Minibinder designs against GTP cyclohydrolase I

The target was GTP cyclohydrolase I from a marine metagenome, possibly a single domain of it: MIIEKNISIRSHCEHHMAPIIGFAHVAYIPSKKVVGLSKLARVVEAFSKRLQTQERLTMQIAKTIMDVLQPRGVAVTIDAIHHCMTNRGIKKERATTITNYFLGAFKEDLSFQNRYLRYINKD

The starting binder was: DPERRENEEVLGHLVKAFSVAKGQLRRARRRGDERAIREARERARDVAAVARDFAREAGLEVSLDVN

The two are predicted to dock like this:
Amino acid sequence: MIIEKNISIRSHCEHHMAPIIGFAHVAYIPSKKVVGLSKLARVVEAFSKRLQTQERLTMQIAKTIMDVLQPRGVAVTIDAIHHCMTNRGIKKERATTITNYFLGAFKEDLSFQNRYLRYINKD
Amino acid sequence: DPERRENEEVLGHLVKAFSVAKGQLRRARRRGDERAIREARERARDVAAVARDFAREAGLEVSLDVN
Repeated sequence: MIIEKNISIRSHCEHHMAPIIGFAHVAYIPSKKVVGLSKLARVVEAFSKRLQTQERLTMQIAKTIMDVLQPRGVAVTIDAIHHCMTNRGIKKERATTITNYFLGAFKEDLSFQNRYLRYINKD
Repeated sequence: DPERRENEEVLGHLVKAFSVAKGQLRRARRRGDERAIREARERARDVAAVARDFAREAGLEVSLDVN
């Protein structure tokens, strides 16, 4: 599997227009095609610039990678702080929301999921 | 210009994703699958919006028809 960690995310919550700031992690199991890592990050950034929910953004990135590269599987994780939550007197400077979306081999086989999750949780 | 070439390649990926979504929409319409029609249309609209915003920011042109 090919993994790109720590792609910067700067988006906005569609409900409050407050920033959503954090990181995306993307992985795929190649079939015929691979893409340069800078181009993959540019695609992720393009989706993040629109008003979103974090869940929708995670799904959109995964589906786009599937459509473009037709890999055996795709995994996408977004780990981000929602500033609308921090503005409500909640003591959450370090609180993040994590969303995952799995397609193909990652959805069908937990061993791929578990290996991916171990990689993205390593420093 | 390397930056323009990279922008054209990224836009090409977004256009490809749009073409796949349009194909899914056409197939869903032919079989009358109402849930698949709604999902494919929404996907096509979302990808088209992202591609148009990217093209505008990069000084590139794109023509995408969701319908």

All structures and binding effects here were predicted by computation, and none was measured.

1. The first design was E6R/D46S/D53E. In the starting binder, E6 on helix 1 formed a salt bridge with target R42. On helix 2, D46 paired with target R56 and hydrogen-bonded to Q60, while D53 paired with target R50. The predicted effect was strongly negative, and the model could not place the binder reliably. An arginine facing R42 and a lost charge beside R56 could both have hurt a binder approaching so basic a surface, but there was no structure to test that against. The starting sequence remained the working design.

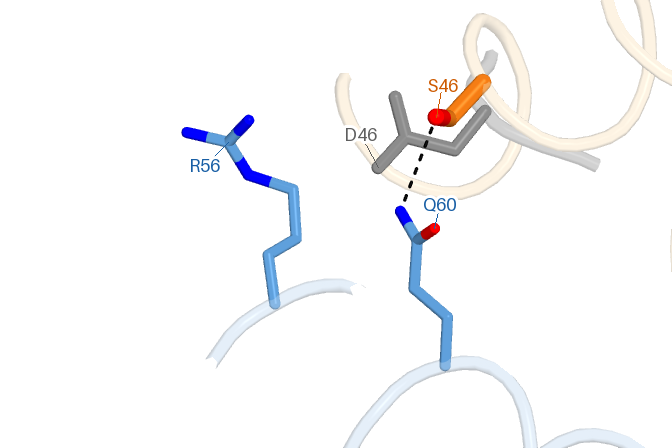
The D46S site with target R56 and Q60; close-ups show the old side chain in gray, the new one in orange and target residues in blue. Only one of the repeated predictions is pictured each time, with dashes for its possible hydrogen bonds; the description keeps to bonds found in a majority of the models.

2. Q24R replaced a helix 1 glutamine that only grazed target D67. This design was predicted to bind more tightly. The arginine formed a salt bridge with D67, and that new charge pair was the likeliest source of the gain. Elsewhere, binder K16 no longer sat near the like charge of target K33, and binder E42 lost its pairing with target R56. Q24R was carried into the working design.

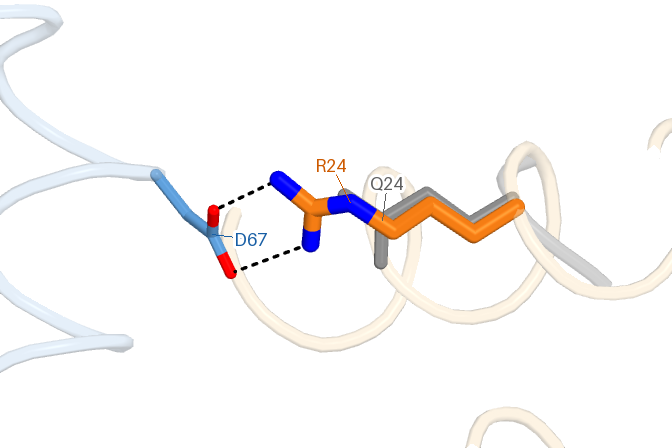
Q24R beside target D67.

3. H13F/R43F changed one residue on each helix. H13 had rested against target V68, while R43 lay along target K63, hydrogen-bonded to T64 and paired with D67. The predicted effect was positive, and both substitutions were kept. F13 settled among target V35, V43, T64, V68 and L69, a largely hydrophobic patch well suited to a nonpolar ring. F43 lay against target M59, Q60 and K63, whose long side chains offer a good deal of aliphatic surface. The added burial seemingly outweighed the lost polar bonds, perhaps because binder R24 already served D67, though this design could not divide the credit between the rings.

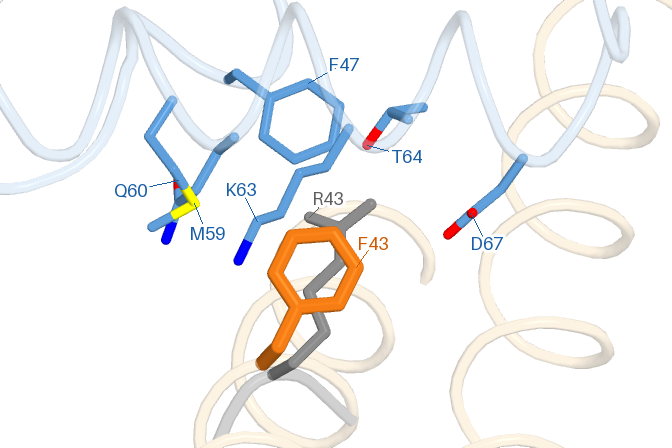
R43F with target F47, M59, Q60, K63, T64 and D67.

4. Next came F13Y/E57R, which added a hydroxyl to the ring in that hydrophobic patch and reversed the charge of E57, the helix 2 partner of target K49. The binder was predicted to bind more weakly, so the working design stood. Y13 touched target V35, K39 and V68 but no longer reached V43, T64 or L69. R57 stayed against K49 without a salt bridge, and binder D53 lost its pairing with target R50. Either a hydroxyl that resisted burial or a cation beside a lysine could have been responsible.

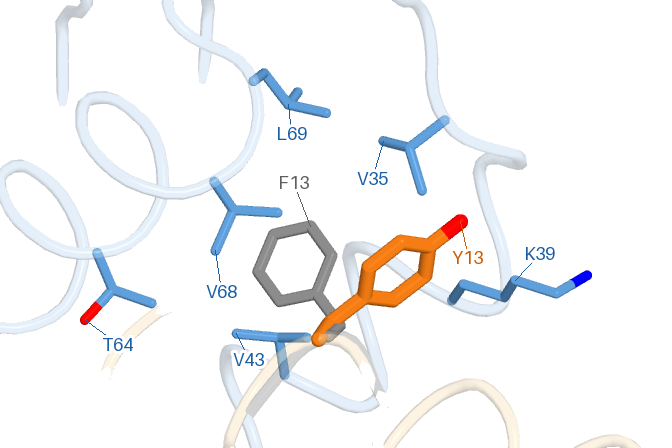
F13Y with target V35, K39, V43, T64, V68 and L69.

5. In D1S/E6M/R52E, only E6 had a steady hold on the target, through its salt bridge to R42; D1 in the terminal loop and R52 on helix 2 had none. Tighter binding was predicted, and all three substitutions entered the working design. M6 lay along target K39 and R42, and binder F13 now reached K39 too, although binder N7 lost its hydrogen bond to R42. A flexible methionine can cover the hydrocarbon stems of basic residues, which may explain the gain. S1 and E52 made no lasting contact, but an indirect contribution, for instance through overall charge, could not be excluded.

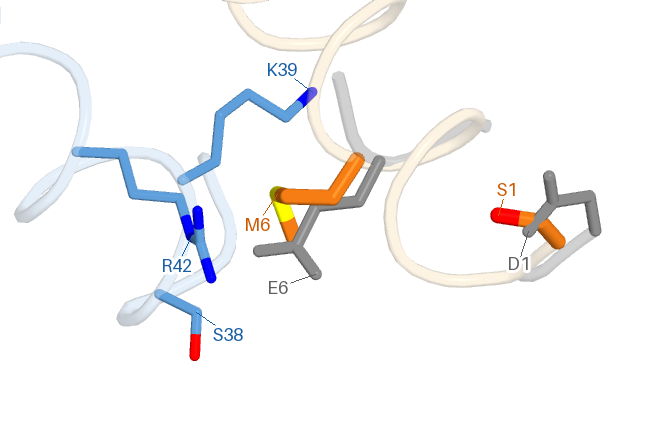
E6M and D1S, with target S38, K39 and R42.

6. M6V/V50I shortened the side chain spanning target K39 and R42 and enlarged the helix 2 valine that sat against target A46, F47 and R50. The predicted effect was negative, and neither was adopted. V6 reached only R42, while I50 found no partners beyond those of the valine. Binder F13 also slipped off K39, and target R50 switched its salt bridge from binder D53 to D46. Poorer coverage of K39 was a plausible cause, though the extra methyl at position 50 may also have disturbed the fit.

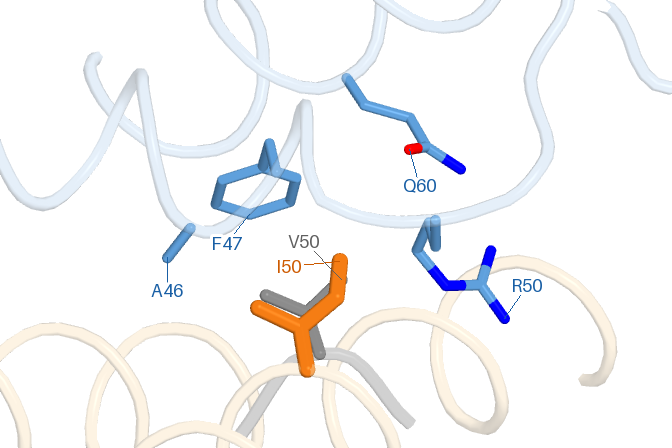
V50I with target A46, F47, R50 and Q60.

7. F13E put a carboxylate in place of the ring that contacted target V35, K39, V43, T64, V68 and L69. This design was predicted to bind far more weakly and was dropped. E13 formed a salt bridge with K39 but left the rest of the patch. As a lone substitution, it gave the clearest evidence that nonpolar burial at position 13 was worth much more than a charge pair.

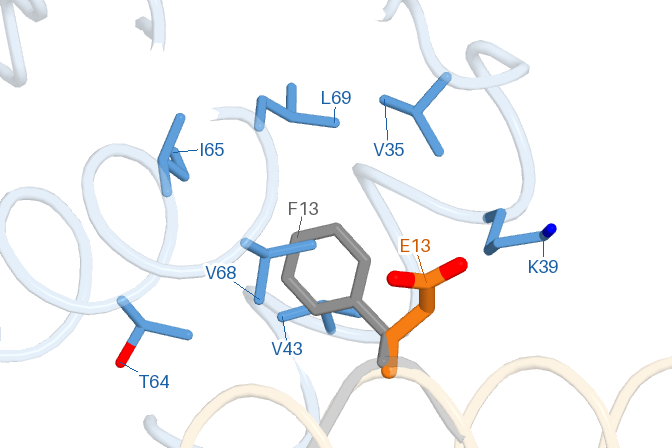
F13E with target V35, K39, V43, T64, I65, V68 and L69.

8. D46N removed the charge from the helix 2 residue that hydrogen-bonded to target Q60. Predicted binding was essentially unchanged, and the working design kept D46. The asparagine made the same hydrogen bond. The earlier salt bridge to target R56 was already absent from the working design, which probably explains why the charge could be spared.

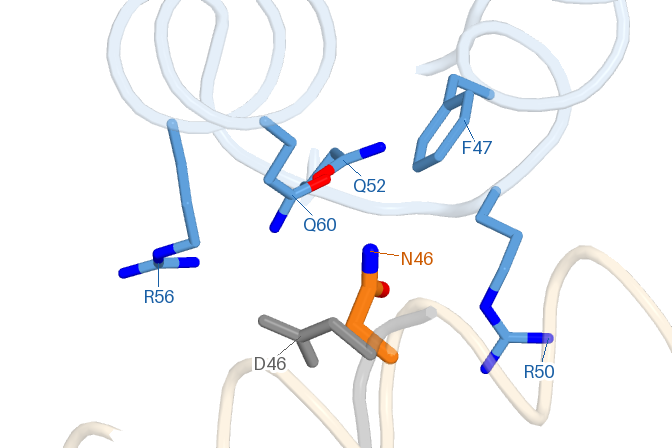
D46N with target F47, R50, Q52, R56 and Q60.

9. M6H/F43D/S63T altered the methionine on target K39 and R42, the ring on target M59, Q60 and K63, and a binder loop serine with no steady contact. Weaker binding was predicted, and the set was discarded. H6 shifted toward target S38 and K39, D43 only brushed K63, and the new threonine stayed clear of the target. Binder N7 and F54 regained contact with R42, evidently without compensating. Losing the ring's nonpolar surface seemed the likeliest cost, although the histidine may have shared the blame.

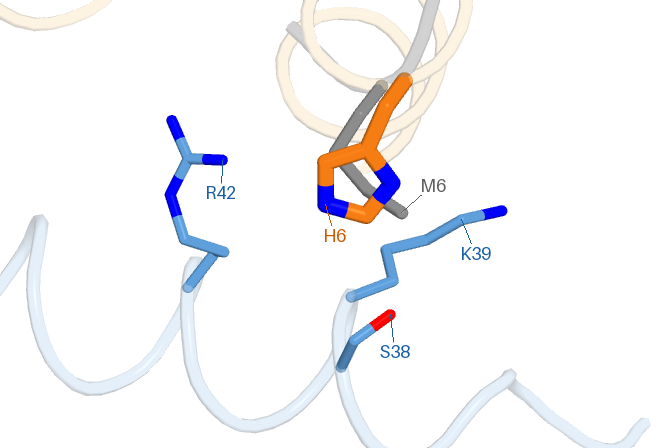
M6H with target S38, K39 and R42.

10. V20I added a methyl group to a helix 1 valine lying against target D67. The predicted effect was neutral, so V20 stayed. I20 touched the same aspartate, which presumably offered little reward for more hydrocarbon. Binder F43 lost touch with target M59 at no evident cost.

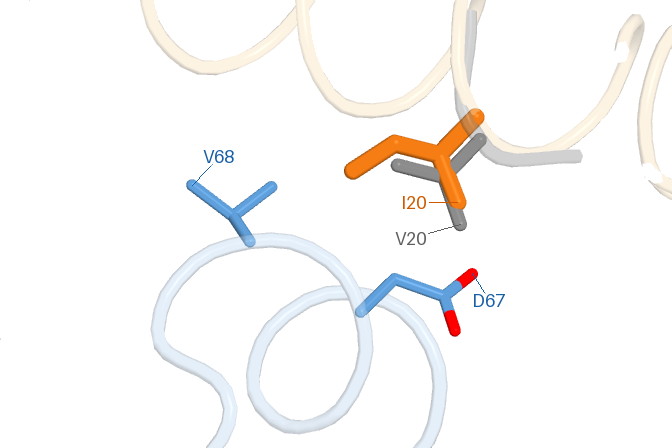
V20I with target D67 and V68.

11. D53Q exchanged the helix 2 aspartate paired with target R50 for a neutral amide. The design was predicted to bind about as well as before and was not taken forward. Q53 made only glancing contact with target K49 and R50. The salt bridge thus appeared to contribute little, as is common when water competes for both partners.

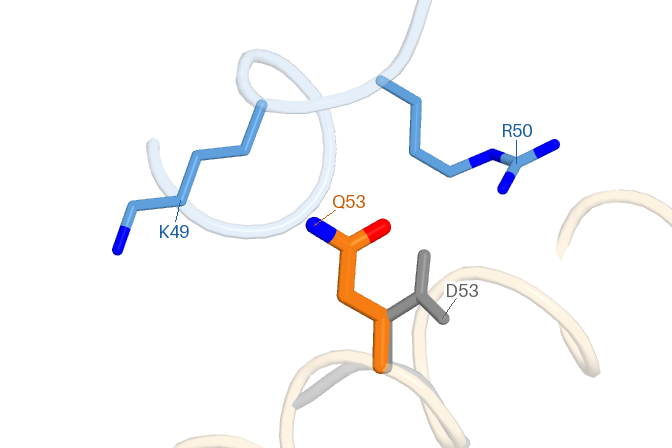
D53Q with target K49 and R50.

12. V10Q/F54L/E57W involved a helix 1 valine lodged against target K39 and R42, a helix 2 phenylalanine just reaching target A46, and the glutamate paired with target K49. The predicted effect was strongly negative, and the working design was retained. The binder was modelled in a different pose, with Q10 against target I81 and A95 and hydrogen-bonded to the A95 backbone, L54 skimming H83, and W57 against R88. These contacts did not explain why the original site was abandoned. A polar group at position 10 or the loss of the K49 pairing might each have contributed.

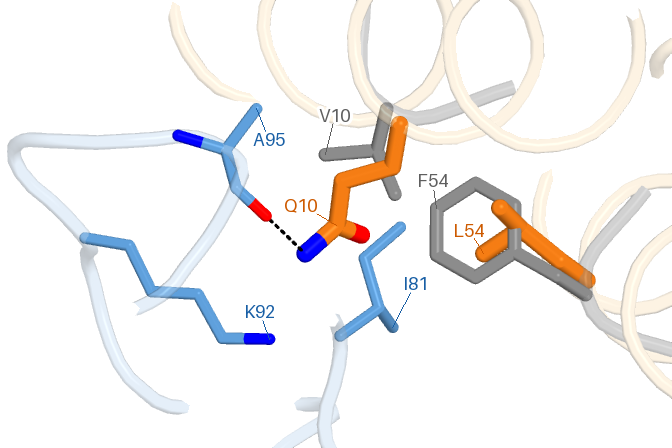
V10Q and F54L with target I81, K92 and A95, the old binder laid onto the new pose.

13. R24K tried the other basic side chain in the salt bridge with target D67. There was no appreciable change in predicted binding, and R24 remained. The lysine preserved the bridge, suggesting that the position needed a positive charge with enough reach and had no special need for a guanidinium group.

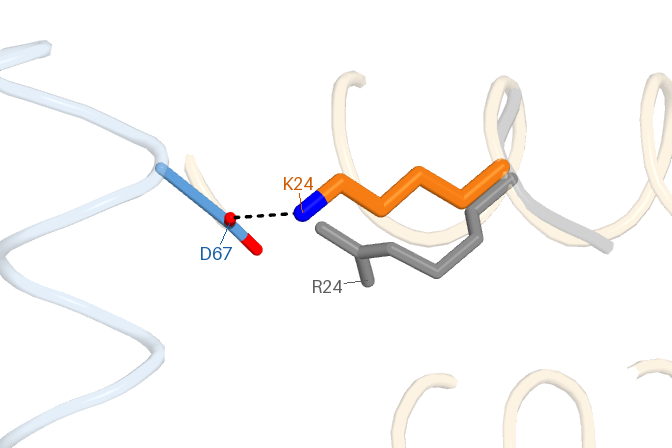
R24K beside target D67.

14. K16N/V20I combined two helix 1 substitutions, at the lysine resting on target V68 and the valine next to target D67. Predicted binding stayed level, and the working design was left alone. N16 largely withdrew from V68, while I20 touched both D67 and V68. Since V20I had been neutral by itself, the lysine's contact was probably minor, unless the isoleucine made up for it.

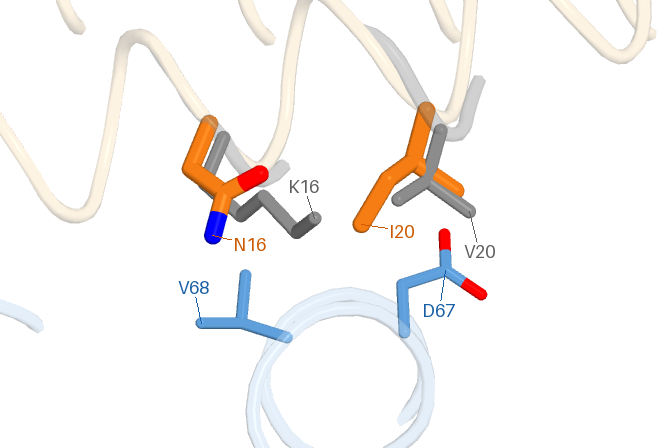
V20I and K16N with target D67 and V68.

15. A49T/F54Y enlarged two helix 2 residues that had only marginal contact, A49 with target R50 and F54 with target A46. The predicted effect was negligible, and neither was kept. T49 leaned more fully on R50, while Y54 remained at the fringe of target R42 and A46. Both positions seemed peripheral enough to accept a hydroxyl without profiting from it.

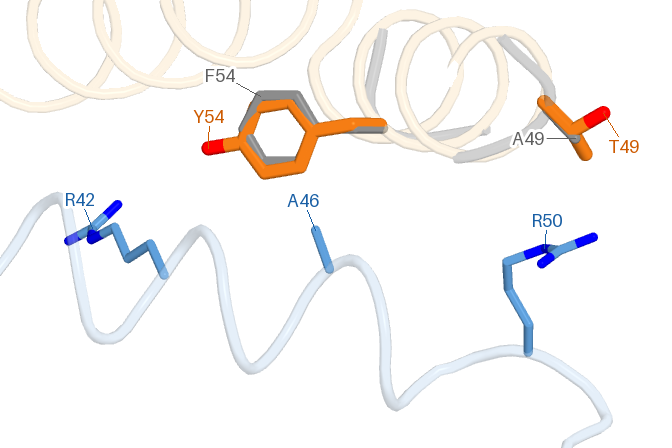
A49T and F54Y with target R42, A46 and R50.

16. K16V/D53G replaced the lysine on target V68 and removed the side chain paired with target R50. This design was predicted to bind much like the working design, which was kept. V16 maintained the V68 contact and G53 had no stable partner, while binder D46 recovered its salt bridge to target R56. That may have offset a small loss, but the result agreed with the earlier signs that positions 16 and 53 were tolerant.

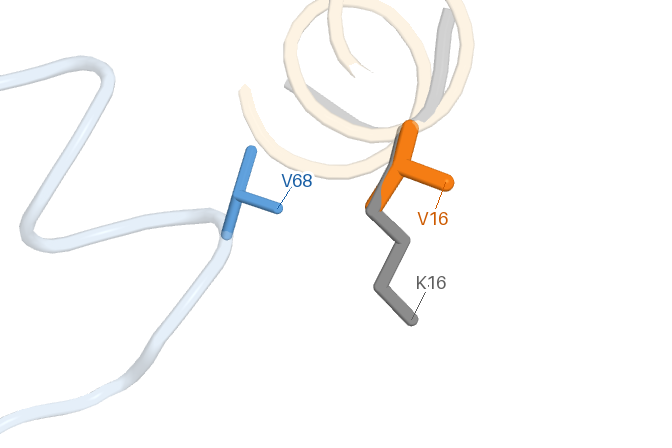
K16V beside target V68.

17. L14F/F43Y/D53Y changed the helix 1 leucine against target F47, the ring on target M59, Q60 and K63, and the partner of target R50. Much weaker binding was predicted, and none of these was carried forward. F14 spread over target V43, A46 and F47; Y43 left M59 and hydrogen-bonded to T64, including its backbone; Y53 had no steady contact. Meanwhile binder F13 lost target V35 and K39, and binder E9 lost its salt bridge to K39. The larger residue at 14 may have nudged helix 1 out of its seat, although either tyrosine could also have mattered.

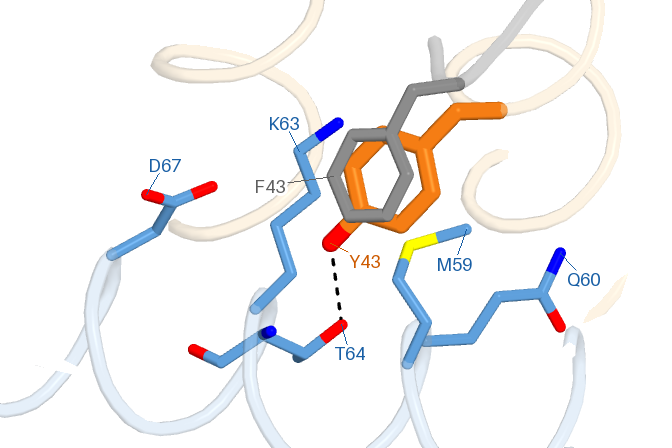
F43Y with target M59, Q60, K63, T64 and D67.

18. L14V/A17I shrank the leucine against target F47 and enlarged a helix 1 alanine that lay just within reach of target T64 and V68. The predicted effect was strongly negative, with no trustworthy placement of the binder, and the working design stood. Valine may have fallen short of F47, or isoleucine may have crowded a space sized for alanine, but without a reliable structure both remained conjecture.

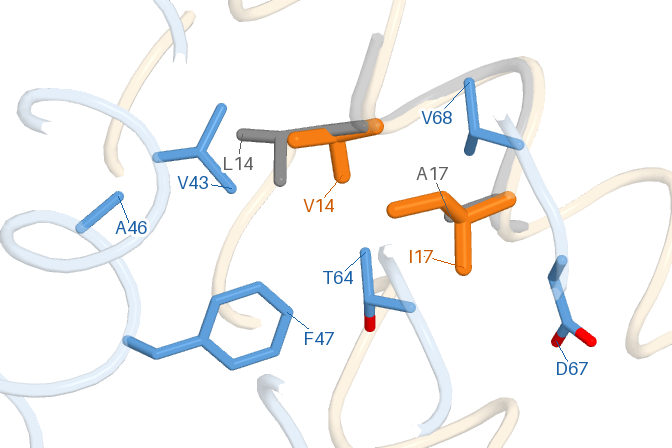
A17I and L14V with target V43, A46, F47, T64, D67 and V68, the variant laid onto the earlier design's pose.

The best overall was design 5, carrying D1S/E6M/H13F/Q24R/R43F/R52E. It was predicted to bind far more tightly than the starting binder, and its interface was modelled with confidence.

Its sequence was: SPERRMNEEVLGFLVKAFSVAKGRLRRARRRGDERAIREAREFARDVAAVAEDFAREAGLEVSLDVN

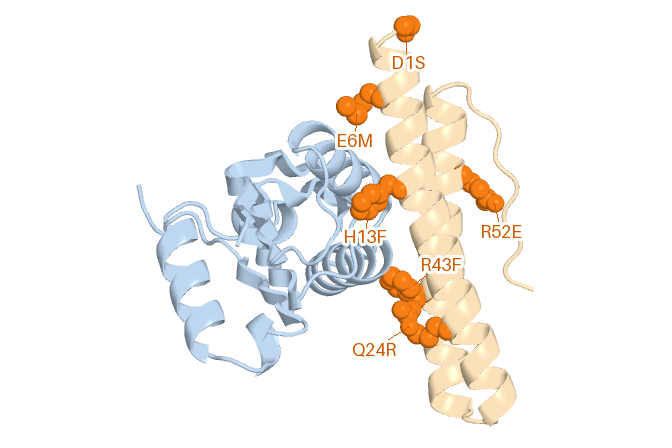
The whole final complex, with the target pale blue, the binder pale orange and the side chains that differ from the start as orange spheres.

The predictions favored a binder that covered this target's nonpolar surface with two helices. The best-supported requirements were phenylalanine at binder position 13, in the patch around target V35, V43, V68 and L69, and a positive charge at 24 facing target D67, where arginine and lysine both served. Phenylalanine at 43 against target M59, Q60 and K63, and methionine at 6 along target K39 and R42, also appeared useful, though neither was tested alone. The favored designs kept binder V10 against K39 and R42, L14 and V50 against target F47, a small A17, and the acids E9 and E57 opposite target K39 and K49.

Binder positions 16, 20, 49 and 54 accepted some variation, 46 made its hydrogen bond to target Q60 with either an acid or an amide, and the salt bridge from 53 was dispensable. The change most clearly to avoid was an acid at 13. With less certainty, since they came in combinations, the predictions also disfavored tyrosine at 13, aspartate or tyrosine at 43, glutamine at 10, resizing 14, 17 or 50, and arginine at 6 or 57, where it would face the target's own positive charges.